# Fitting a Minibinder to the Surface of PdxA

How can a small protein cover nonpolar side chains while accommodating the charged ones beside them? Burying hydrocarbon is generally favorable, but taking water away from a charge is costly unless a polar partner replaces it. That is the problem at this site on PdxA, the 4-hydroxythreonine-4-phosphate dehydrogenase from Coxiellaceae.

Target sequence: MKNPIVITPGEPAGIGPDIVIKMVQRKLPISFVVVADRTLLIKRAKALGLRIPDNVEIHHVPLQELSIMGKPNPKNSEYVLETLQVAADGCLIKAFKALVTGPVSKTVINDAGIPFTGHTEWLATHANVTNTVMLFVADDLKVALYTTHVPLSQVPALVNKSSLEKCIRLLHSGLKKYFLIETPIIALCGLNPHAGEQGLLGKEELSTIIPVMDLLNREGFSLTGPFSSDTAFTPLAIRSCDAILAMYHDQGLTPIKALNFNHIVNMTLGLPYIRTSVDHGTAFNLAGTGVANETSLIRAIELAQKIS

Starting binder, 69 residues: MYTFTEALYFLYDLREEGVIDSDEVREYYYRLVRFRSRSGRFRNSNREINRFFRFLLRRRRRFRRRRRR

Co-folded model of the target and the binder:
């Protein structure tokens, strides 16, 4: 095993420690390092009735204050960000081959007076990257999102030629590099019902999406659509492409979540290293109870291993 | 004087040149992080940090001499 995967459990008061401790019991044939407070992990394992195996490598980063299960303390936000910095810097110099992140709380970090809008934005800024693409992977289904956490009313204005071209190029490059697809077939959803119905139900397909697709297809891309989203996720449509590009969050996430409960891995394209993430939050009310499900973390680790 | 960032890229360059391997880059990275954490700041004037860099520089010189043969 050359470079290990690095794992950050995230918010110490949430289920991040729980799912890491449960994951290590599974003895996956995968080399990894956990970046966390060692005492935090030992105490959480005891609360779960478990032990951390002696062969588990932990890179210690100290908490500022004791962490109480289910009761976040904003003063530990410095710890959360330090674990991310250690992991991300290690990935940048290839001391680690990939980053797998557990859940954090934007609210807790902002309550500490630290501006924070999420892992993706923090990691991109830390790596001096301006463009990323969020990709959800579930078995053979890959769904990229053109827009993410913006109000739906703002999405039409964000559909422009320059930004869409950059998104498609980044997705295309990621499919070739990480999934080893020589000529990725990317199916685009339209923005509007029936993909705008030739302009009757919106103009963005004719004015923006189709022109970008034509440009890139002349360049040798294999872009199909734009499809109505009500047909883009049929079994036949899914089998006909390597990835689907949705124009907005719920257009892409609703069908993938309906089909692939607990199997979805969130991946960030555009970073200079592989990053995958769990698909859930901190779940403070479940911390230390033993009911948190480690499957999302395991799937994120397995994908990171497979594509590195 | 080396900043933490400059030290990171020095380790990366040594790995890319083949002076140190992947296990060594990770071990040495942990030492850099520990130096930063213990002092609250990363400083070239620290005797341990300077000894560590002299060790790495000597290793790079020996590696480059061997490649000439």
């Amino acid at each position: 095993m050359k470079n290990p995967i690095v794992i950050t459990p995230g918010e110490p008061a949430g289920i991040g420690p729980d799912i890491v401790i449960k994951m290590v019991q599974r003895k996956l044939p995968i080399s990894f390092v956990v970046v966390a407070d060692r005492t935090l992990l030992i105490k959480r394992a005891k609360a779960l009735g478990l032990r951390i195996p002696d062969n588990v490598e932990i890179h210690h980063v100290p908490l500022q204050e004791l962490s109480i299960m289910g009761k976040p303390n904003p003063k530990n936000s410095e710890y959360v960000l330090e674990t991310l910095q250690v992991a991300a810097d290690g990935c940048l110099i290839k001391a680690f081959k990939a980053l797998v992140t557990g859940p954090v709380s934007k609210t807790v970090i902002n309550d500490a007076g630290i501006p924070f809008t999420g892992h993706t934005e923090w990691l991109a800024t830390h790596a001096n990257v301006t463009n990323t693409v969020m990709l959800f992977v579930a078995d053979d289904l890959k769904v990229a999102l053109y827009t993410t956490h913006v109000p739906l009313s703002q999405v039409p204005a964000l559909v422009n030629k320059s930004s869409l071209e950059k998104c498609i190029r980044l997705l295309h490059s990621g499919l070739k590099k990480y999934f080893l697809i020589e000529t990725p077939i990317i199916a685009l959803c339209g923005l509007n019902p029936h993909a705008g119905e030739q302009g009757l139900l919106g103009k963005e397909e004719l004015s923006t999406i189709i022109p970008v697709m034509d440009l890139l297809n002349r360049e040798g891309f294999s872009l199909t659509g734009p499809f109505s989203s009500d047909t883009a996720f049929t079994p036949l449509a899914i089998r006909s492409c390597d990835a689907i590009l949705a124009m907005y969050h719920d257009q892409g996430l609703t069908p993938i979540k309906a089909l692939n409960f607990n199997h979805i891995v969130n991946m960030t394209l555009g970073l200079p290293y592989i990053r995958t993430s769990v698909d859930h939050g901190t779940a403070f009310n479940l911390a230390g109870t033993g009911v948190a499900n480690e499957t999302s973390l395991i799937r994120a680790i397995e994908l990171a291993q497979k594509i590195s | 004087m080396y900043t933490f960032t400059e030290a990171l890229y020095f380790l990366y360059d040594l790995r890319e040149e083949g002076v140190i391997d992947s296990d060594e880059v990770r071990e040495y990275y942990y030492r850099l992080v520990r130096f930063r954490s213990r002092s609250g700041r990363f400083r070239n004037s620290n005797r341990e940090i300077n000894r560590f860099f002299r060790f790495l520089l000597r290793r790079r010189r020996r590696f480059r001499r061997r490649r000439r043969r």

On the target, nonpolar V86, I93, A95 and F96 lie among acidic E57, E82 and D89 and basic K94. The binder faces them with two helices. Every structure and every verdict on binding here comes from computation, with no experiment behind it. Each variant is compared with the parent sequence, meaning the best design so far.

## 1. L8F

Problem: In the binder's first helix, L8 rests against target D89 and I93. What happens with a larger, aromatic side chain?

Solution: The variant comes out far behind in the prediction, with no reliable placement on the target. The rigid ring may fit poorly in leucine's space.

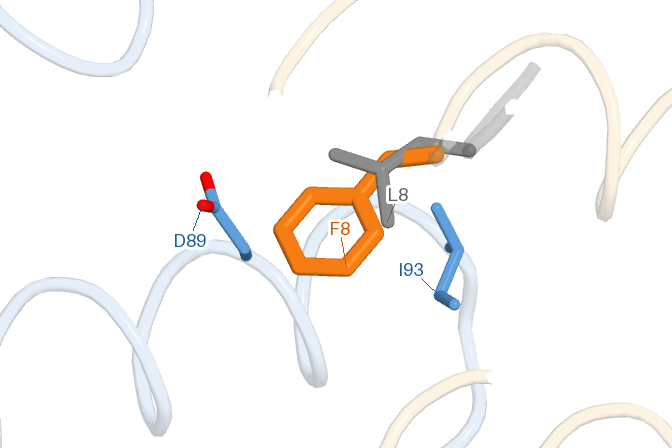
L8F is shown with the old side chain in gray, the new one in orange and target D89 and I93 in blue. In every panel, a dashed line is a polar contact in that particular model; the description keeps to bonds found in a majority of the models.

## 2. Y12W

Problem: One turn along, binder Y12 lies against target I93 and K94. How does tryptophan compare?

Solution: It makes a much poorer predicted binder. No convincing complex forms, perhaps because the indole is too bulky for this spot.

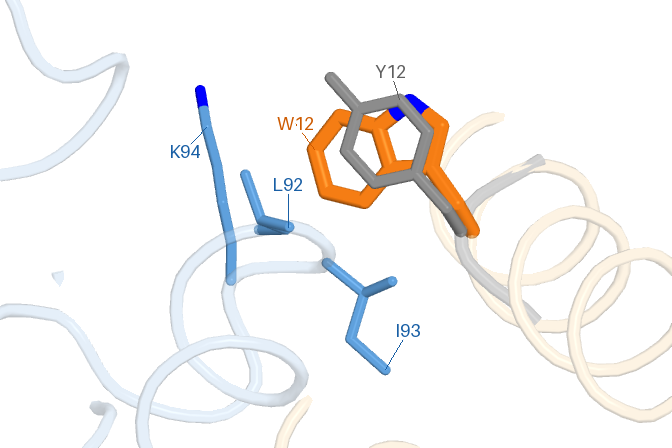
Y12W appears beside target L92, I93 and K94.

## 3. L8Q

Problem: Return to binder L8, against target D89 and I93. What does polar glutamine do here?

Solution: This variant falls far behind in the prediction, and its position becomes uncertain. An amide is probably a poor substitute for hydrocarbon next to I93.

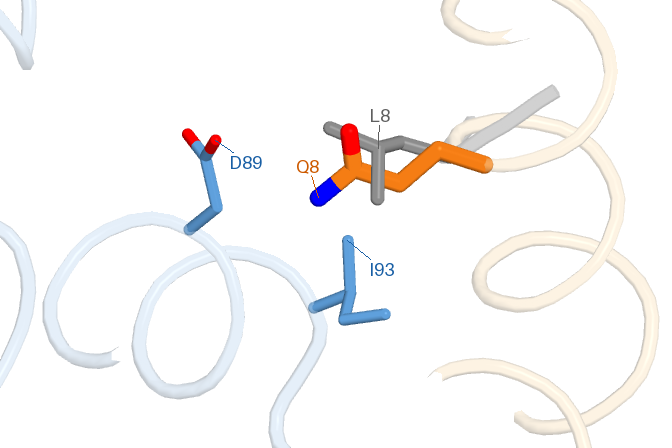
L8Q is overlaid on the parent's pose, near target D89 and I93.

## 4. V33A

Problem: In the second helix, binder V33 only grazes target H59 and V86. What follows from trimming it to alanine?

Solution: Predicted binding is far poorer, with no dependable docking. Such light contacts do not explain so large an effect.

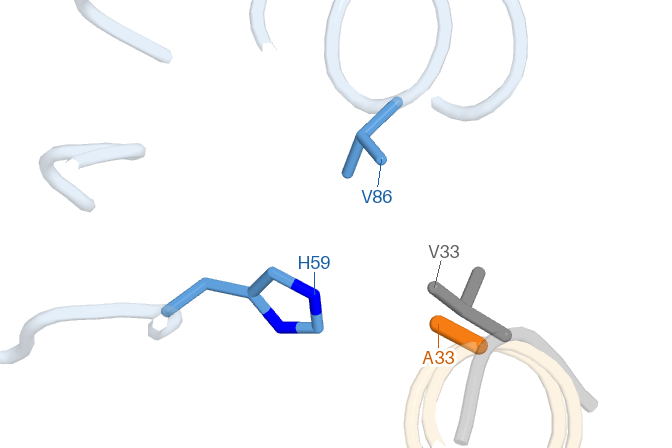
Binder change V33A is drawn with target H59 and V86.

## 5. S22K

Problem: Binder S22, in the second helix, just brushes target N3. How does a long, positive lysine fare?

Solution: The prediction puts it far behind the parent sequence. The binder finds no clear placement, and serine's faint contact leaves the cause unexplained.

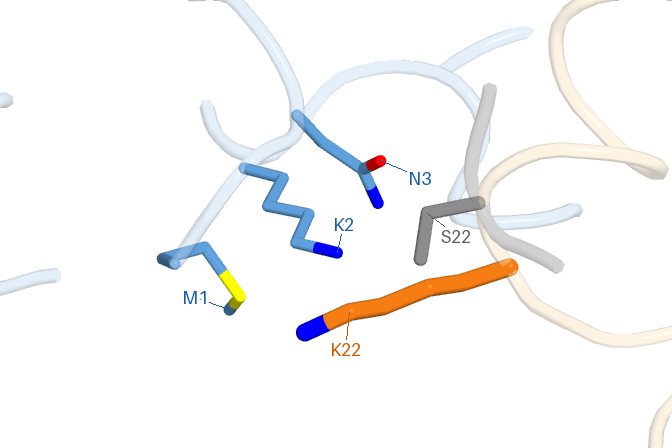
S22K is shown near target M1, K2 and N3.

## 6. Y29F

Problem: Binder Y29, in the second helix, contacts target V86, D89, G90, I93, A95 and F96, and hydrogen-bonds to the backbone of V86 and G90. What happens without its hydroxyl?

Solution: The variant comes out ahead in the prediction and becomes the parent sequence. F29 keeps the same neighbors without the hydrogen bonds. Elsewhere, binder R36 gains contact with target Q85, while binder R26 loses its salt bridge to target E57. Burying the hydroxyl may cost more than its bonds repay.

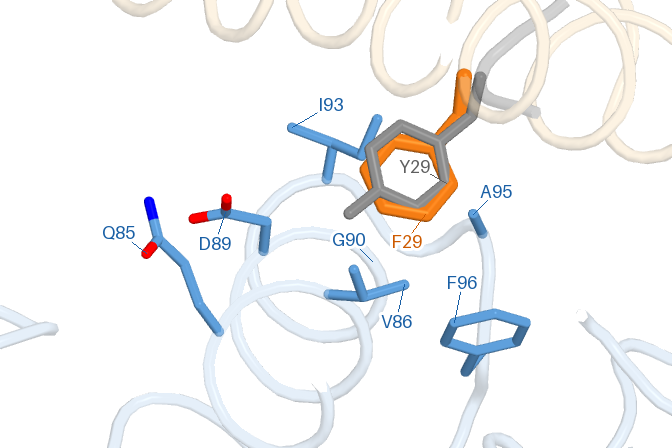
Y29F sits among target V86, D89, G90, I93, A95 and F96.

## 7. R26P

Problem: Binder R26, in the second helix, leans on target P4, A95 and F96. What does proline do in its place?

Solution: The result is a far poorer predicted binder with no trustworthy pose. Proline lacks both arginine's reach and a backbone amide hydrogen, so it probably sacrifices contacts and distorts the helix.

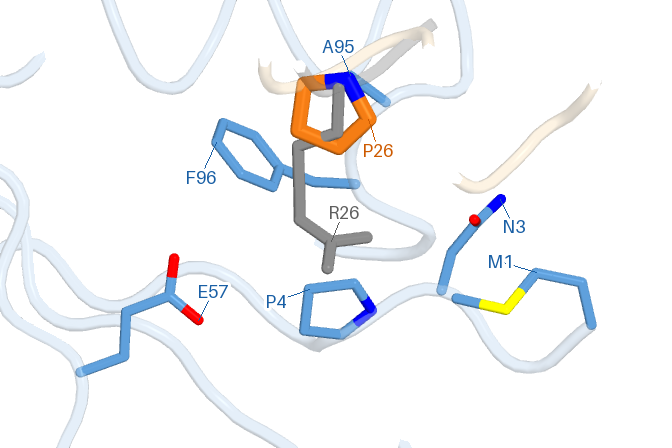
R26P is overlaid on the parent's pose, near target P4, E57, A95 and F96.

## 8. S37R

Problem: Farther along that helix, binder S37 scarcely reaches target E82. What difference does arginine make?

Solution: This is a better predicted binder, so S37R joins Y29F in the parent sequence. R37 forms a salt bridge with target E82, hydrogen-bonds to the H60 backbone and touches P62. Binder R41 now contacts target E82 and P62, bonding to the latter's backbone, although binder R36 loses its Q85 contact and a salt bridge to D89. Arginine's length likely lets it span the target's helix and loop.

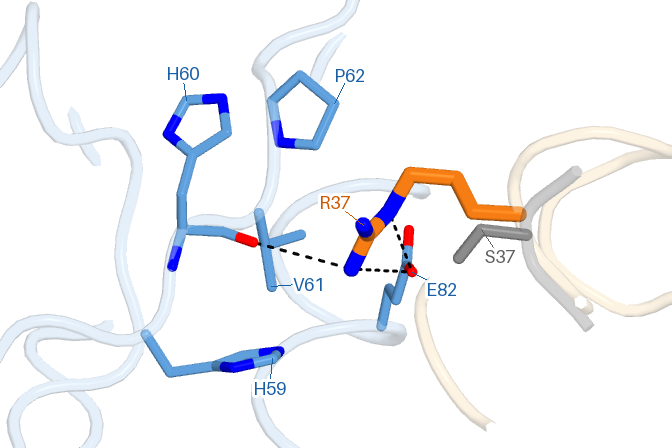
S37R is drawn with target H60, P62 and E82.

## 9. F4Q

Problem: Binder F4, in the first helix, makes only glancing contact with target D89. How does glutamine, a hydrogen-bond donor, compare?

Solution: It lands far behind in the prediction. Q4 has no lasting target contact, and binder R41 lets go of target P62 and E82, though binder R36 regains its D89 salt bridge. The ring may help set the binder's orientation.

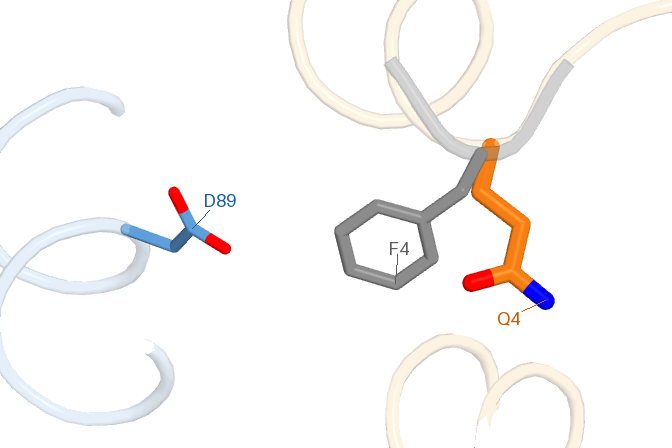
F4Q appears beside target D89.

## 10. F4V

Problem: Suppose binder F4, skimming target D89, stays nonpolar but shrinks to valine. What then?

Solution: Predicted binding is again much poorer. V4 makes no consistent contact, and binder R41 loses the same partners. Binder R36 recovers target Q85 and D89, while binder R15 approaches the like charge of target K94. Nonpolar character alone appears insufficient at position 4.

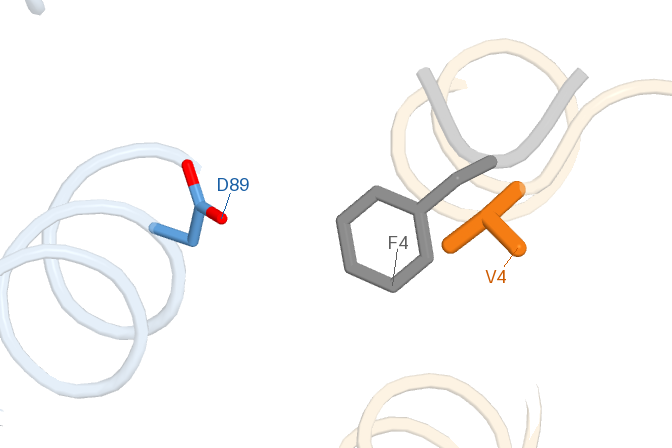
F4V is shown with target D89.

## 11. Y9W

Problem: In the first helix, binder Y9 lightly touches target L92 and I93. What does tryptophan's larger ring do?

Solution: The variant comes out about level in the prediction, so the parent sequence stays. W9 settles against L92, but F42, in a binder loop, loses contact with target E82 and Q85. The gain and loss may cancel.

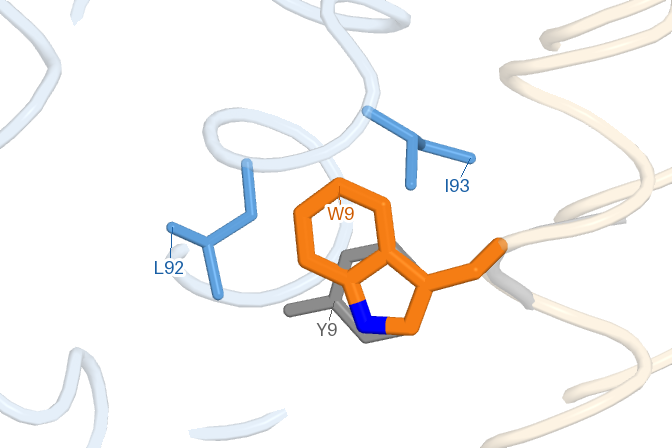
Y9W is drawn beside target L92 and I93.

## 12. R37K

Problem: Binder R37 engages target E82, P62 and the H60 backbone. How does lysine, with the same charge, compare?

Solution: Lysine gives a poorer predicted binder. K37 holds no stable contact, and binder R41 loses target P62 and E82, although binder R36 pairs with target D89. Beyond charge, the reach and multiple hydrogen-bond donors of arginine seem to matter.

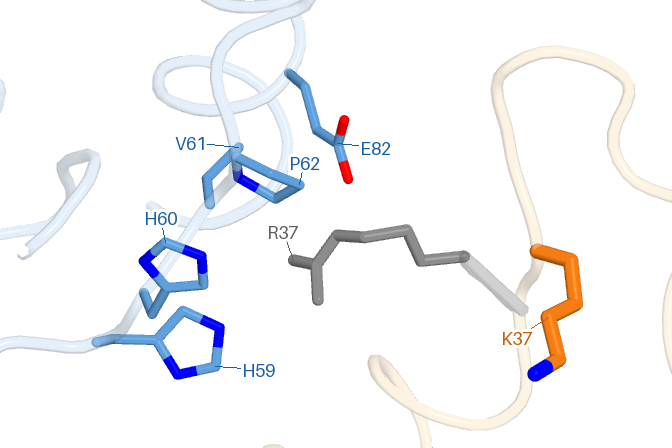
R37K appears with target H60, P62 and E82.

## 13. Y30S and R37M

Problem: In the second helix, binder Y30 hydrogen-bonds to target E57 and lies against H59 and F96, while binder R37 spans target H60, P62 and E82. What if they become serine and methionine?

Solution: The pair falls far behind in the prediction, leaving the complex ill-defined. Losing either the ring or the charged group could be responsible, and their effects cannot be separated here.

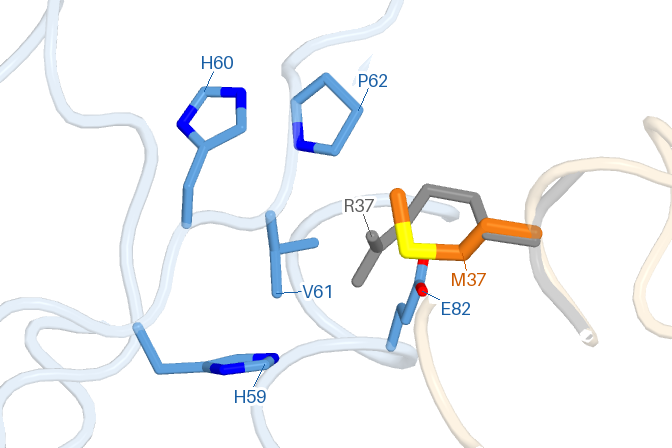
R37M is overlaid on the parent's pose, near target H60, P62 and E82.

## 14. F29D

Problem: Binder F29 nestles against target V86, D89, G90, I93 and F96. How does aspartate fare there?

Solution: It yields a far poorer predicted binder that cannot be placed with confidence. The likely cause is the loss of the ring, compounded by a negative charge among nonpolar groups and near D89.

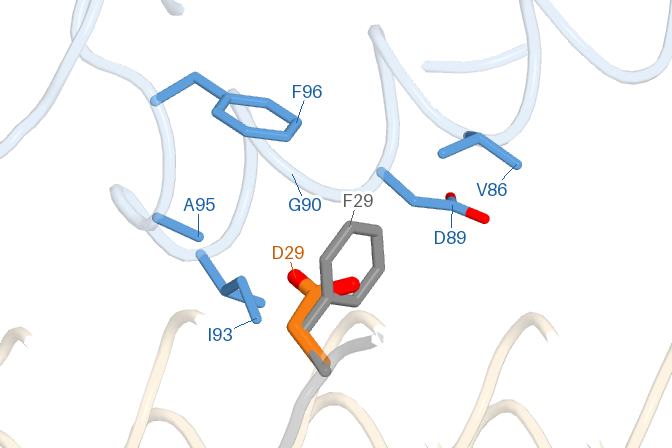
F29D is overlaid on the parent's pose, among target V86, D89, G90, I93 and F96.

## 15. L8R and F42E

Problem: Binder L8 meets target D89 and I93, and binder loop residue F42 meets target E78, E82 and Q85. What happens when both become charged?

Solution: The prediction places this variant far behind, with no settled arrangement. Arginine may suit I93 poorly, and glutamate may repel E78 and E82, but neither change is tested alone.

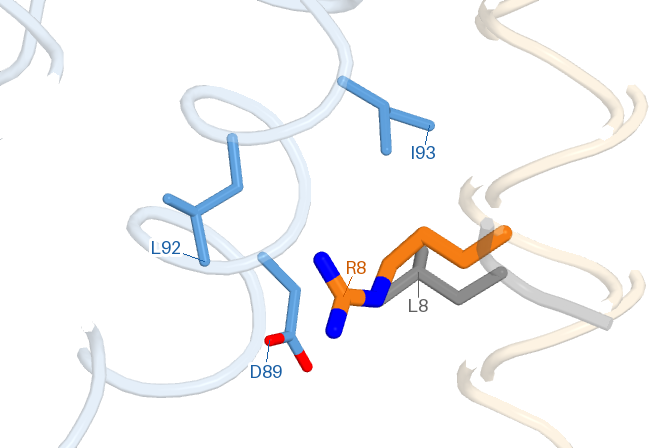
L8R is shown with target D89, L92 and I93.

## 16. L8V and R36Q

Problem: Binder L8 covers target D89 and I93, while binder R36, in the second helix, now only brushes target Q85, V86 and D89. What follows from a shorter valine and a neutral glutamine?

Solution: Together they make a much poorer predicted binder, whose docking is uncertain. Valine may fall short of I93, or the lost charge may matter near the target's acids.

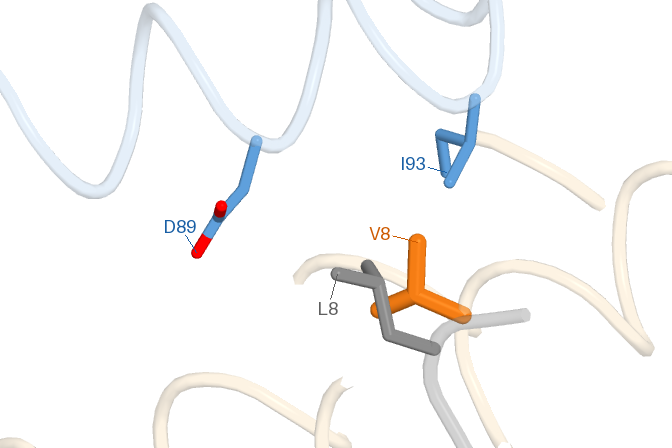
L8V appears beside target D89 and I93.

## 17. F4Y and V25L

Problem: Binder F4 grazes target D89, and binder V25, in the second helix, touches target A95. What happens when the first gains a hydroxyl and the second grows longer?

Solution: The variant comes out ahead in the prediction, and both changes are kept. Y4 rests on D89 and hydrogen-bonds to it, while L25 reaches target I93 as well as A95. Binder R36 regains target Q85, whereas binder L11 loses I93, binder R26 loses A95 and binder R41 loses its bond to the P62 backbone. The new hydrogen bond, the wider nonpolar contact or both may account for the gain.

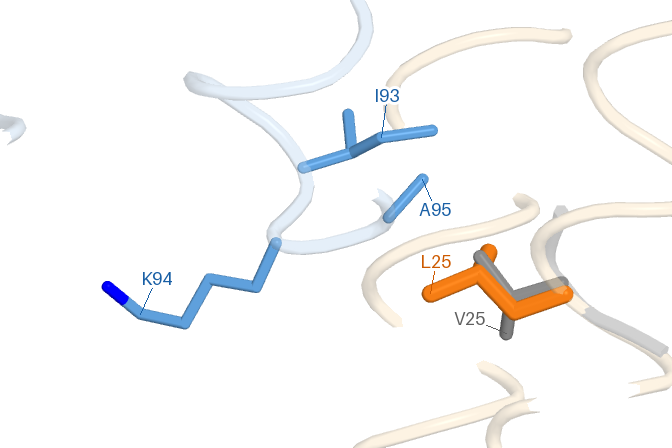
V25L is drawn with target I93, K94 and A95.

## What this target asks of a binder

The best design overall carries F4Y, V25L, Y29F and S37R. It is a far better predicted binder than the starting design, and its interface is modelled with confidence.

Final sequence: MYTYTEALYFLYDLREEGVIDSDELREYFYRLVRFRRRSGRFRNSNREINRFFRFLLRRRRRFRRRRRR

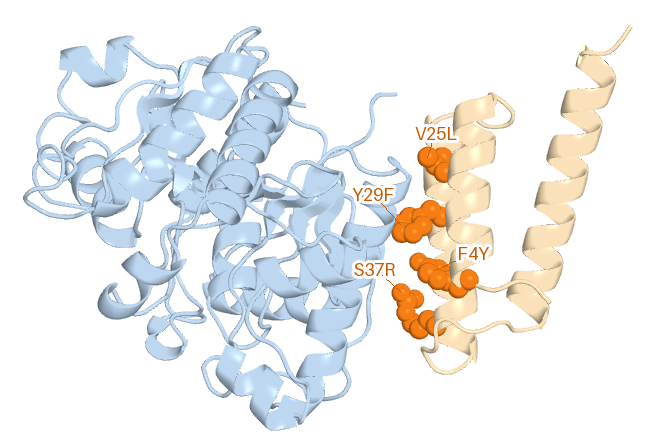
The whole final complex shows the target in pale blue and the binder in pale orange, with side chains that differ from the start as orange spheres.

The predictions favor a closely fitted nonpolar center, with binder F29 against target V86, G90, I93 and F96, and binder L8 and Y12 beside I93. Binder R26 and Y30 also cover target F96, and Y30 bonds to target E57. An aromatic ring appears preferred at binder position 4, although tyrosine there and leucine at 25 are supported only as a pair.

Toward the polar edge, the predictions favor arginine over lysine or serine at binder position 37. In the final model it holds target P62 and the H60 backbone, while binder R36 supplies the salt bridge to target E82.

Within the binder, they argue against an acid at 29, proline at 26, phenylalanine or glutamine at 8, and tryptophan at 12. They also counsel care at lightly contacting positions such as 4, 22 and 33, where a single change can make predicted binding far poorer.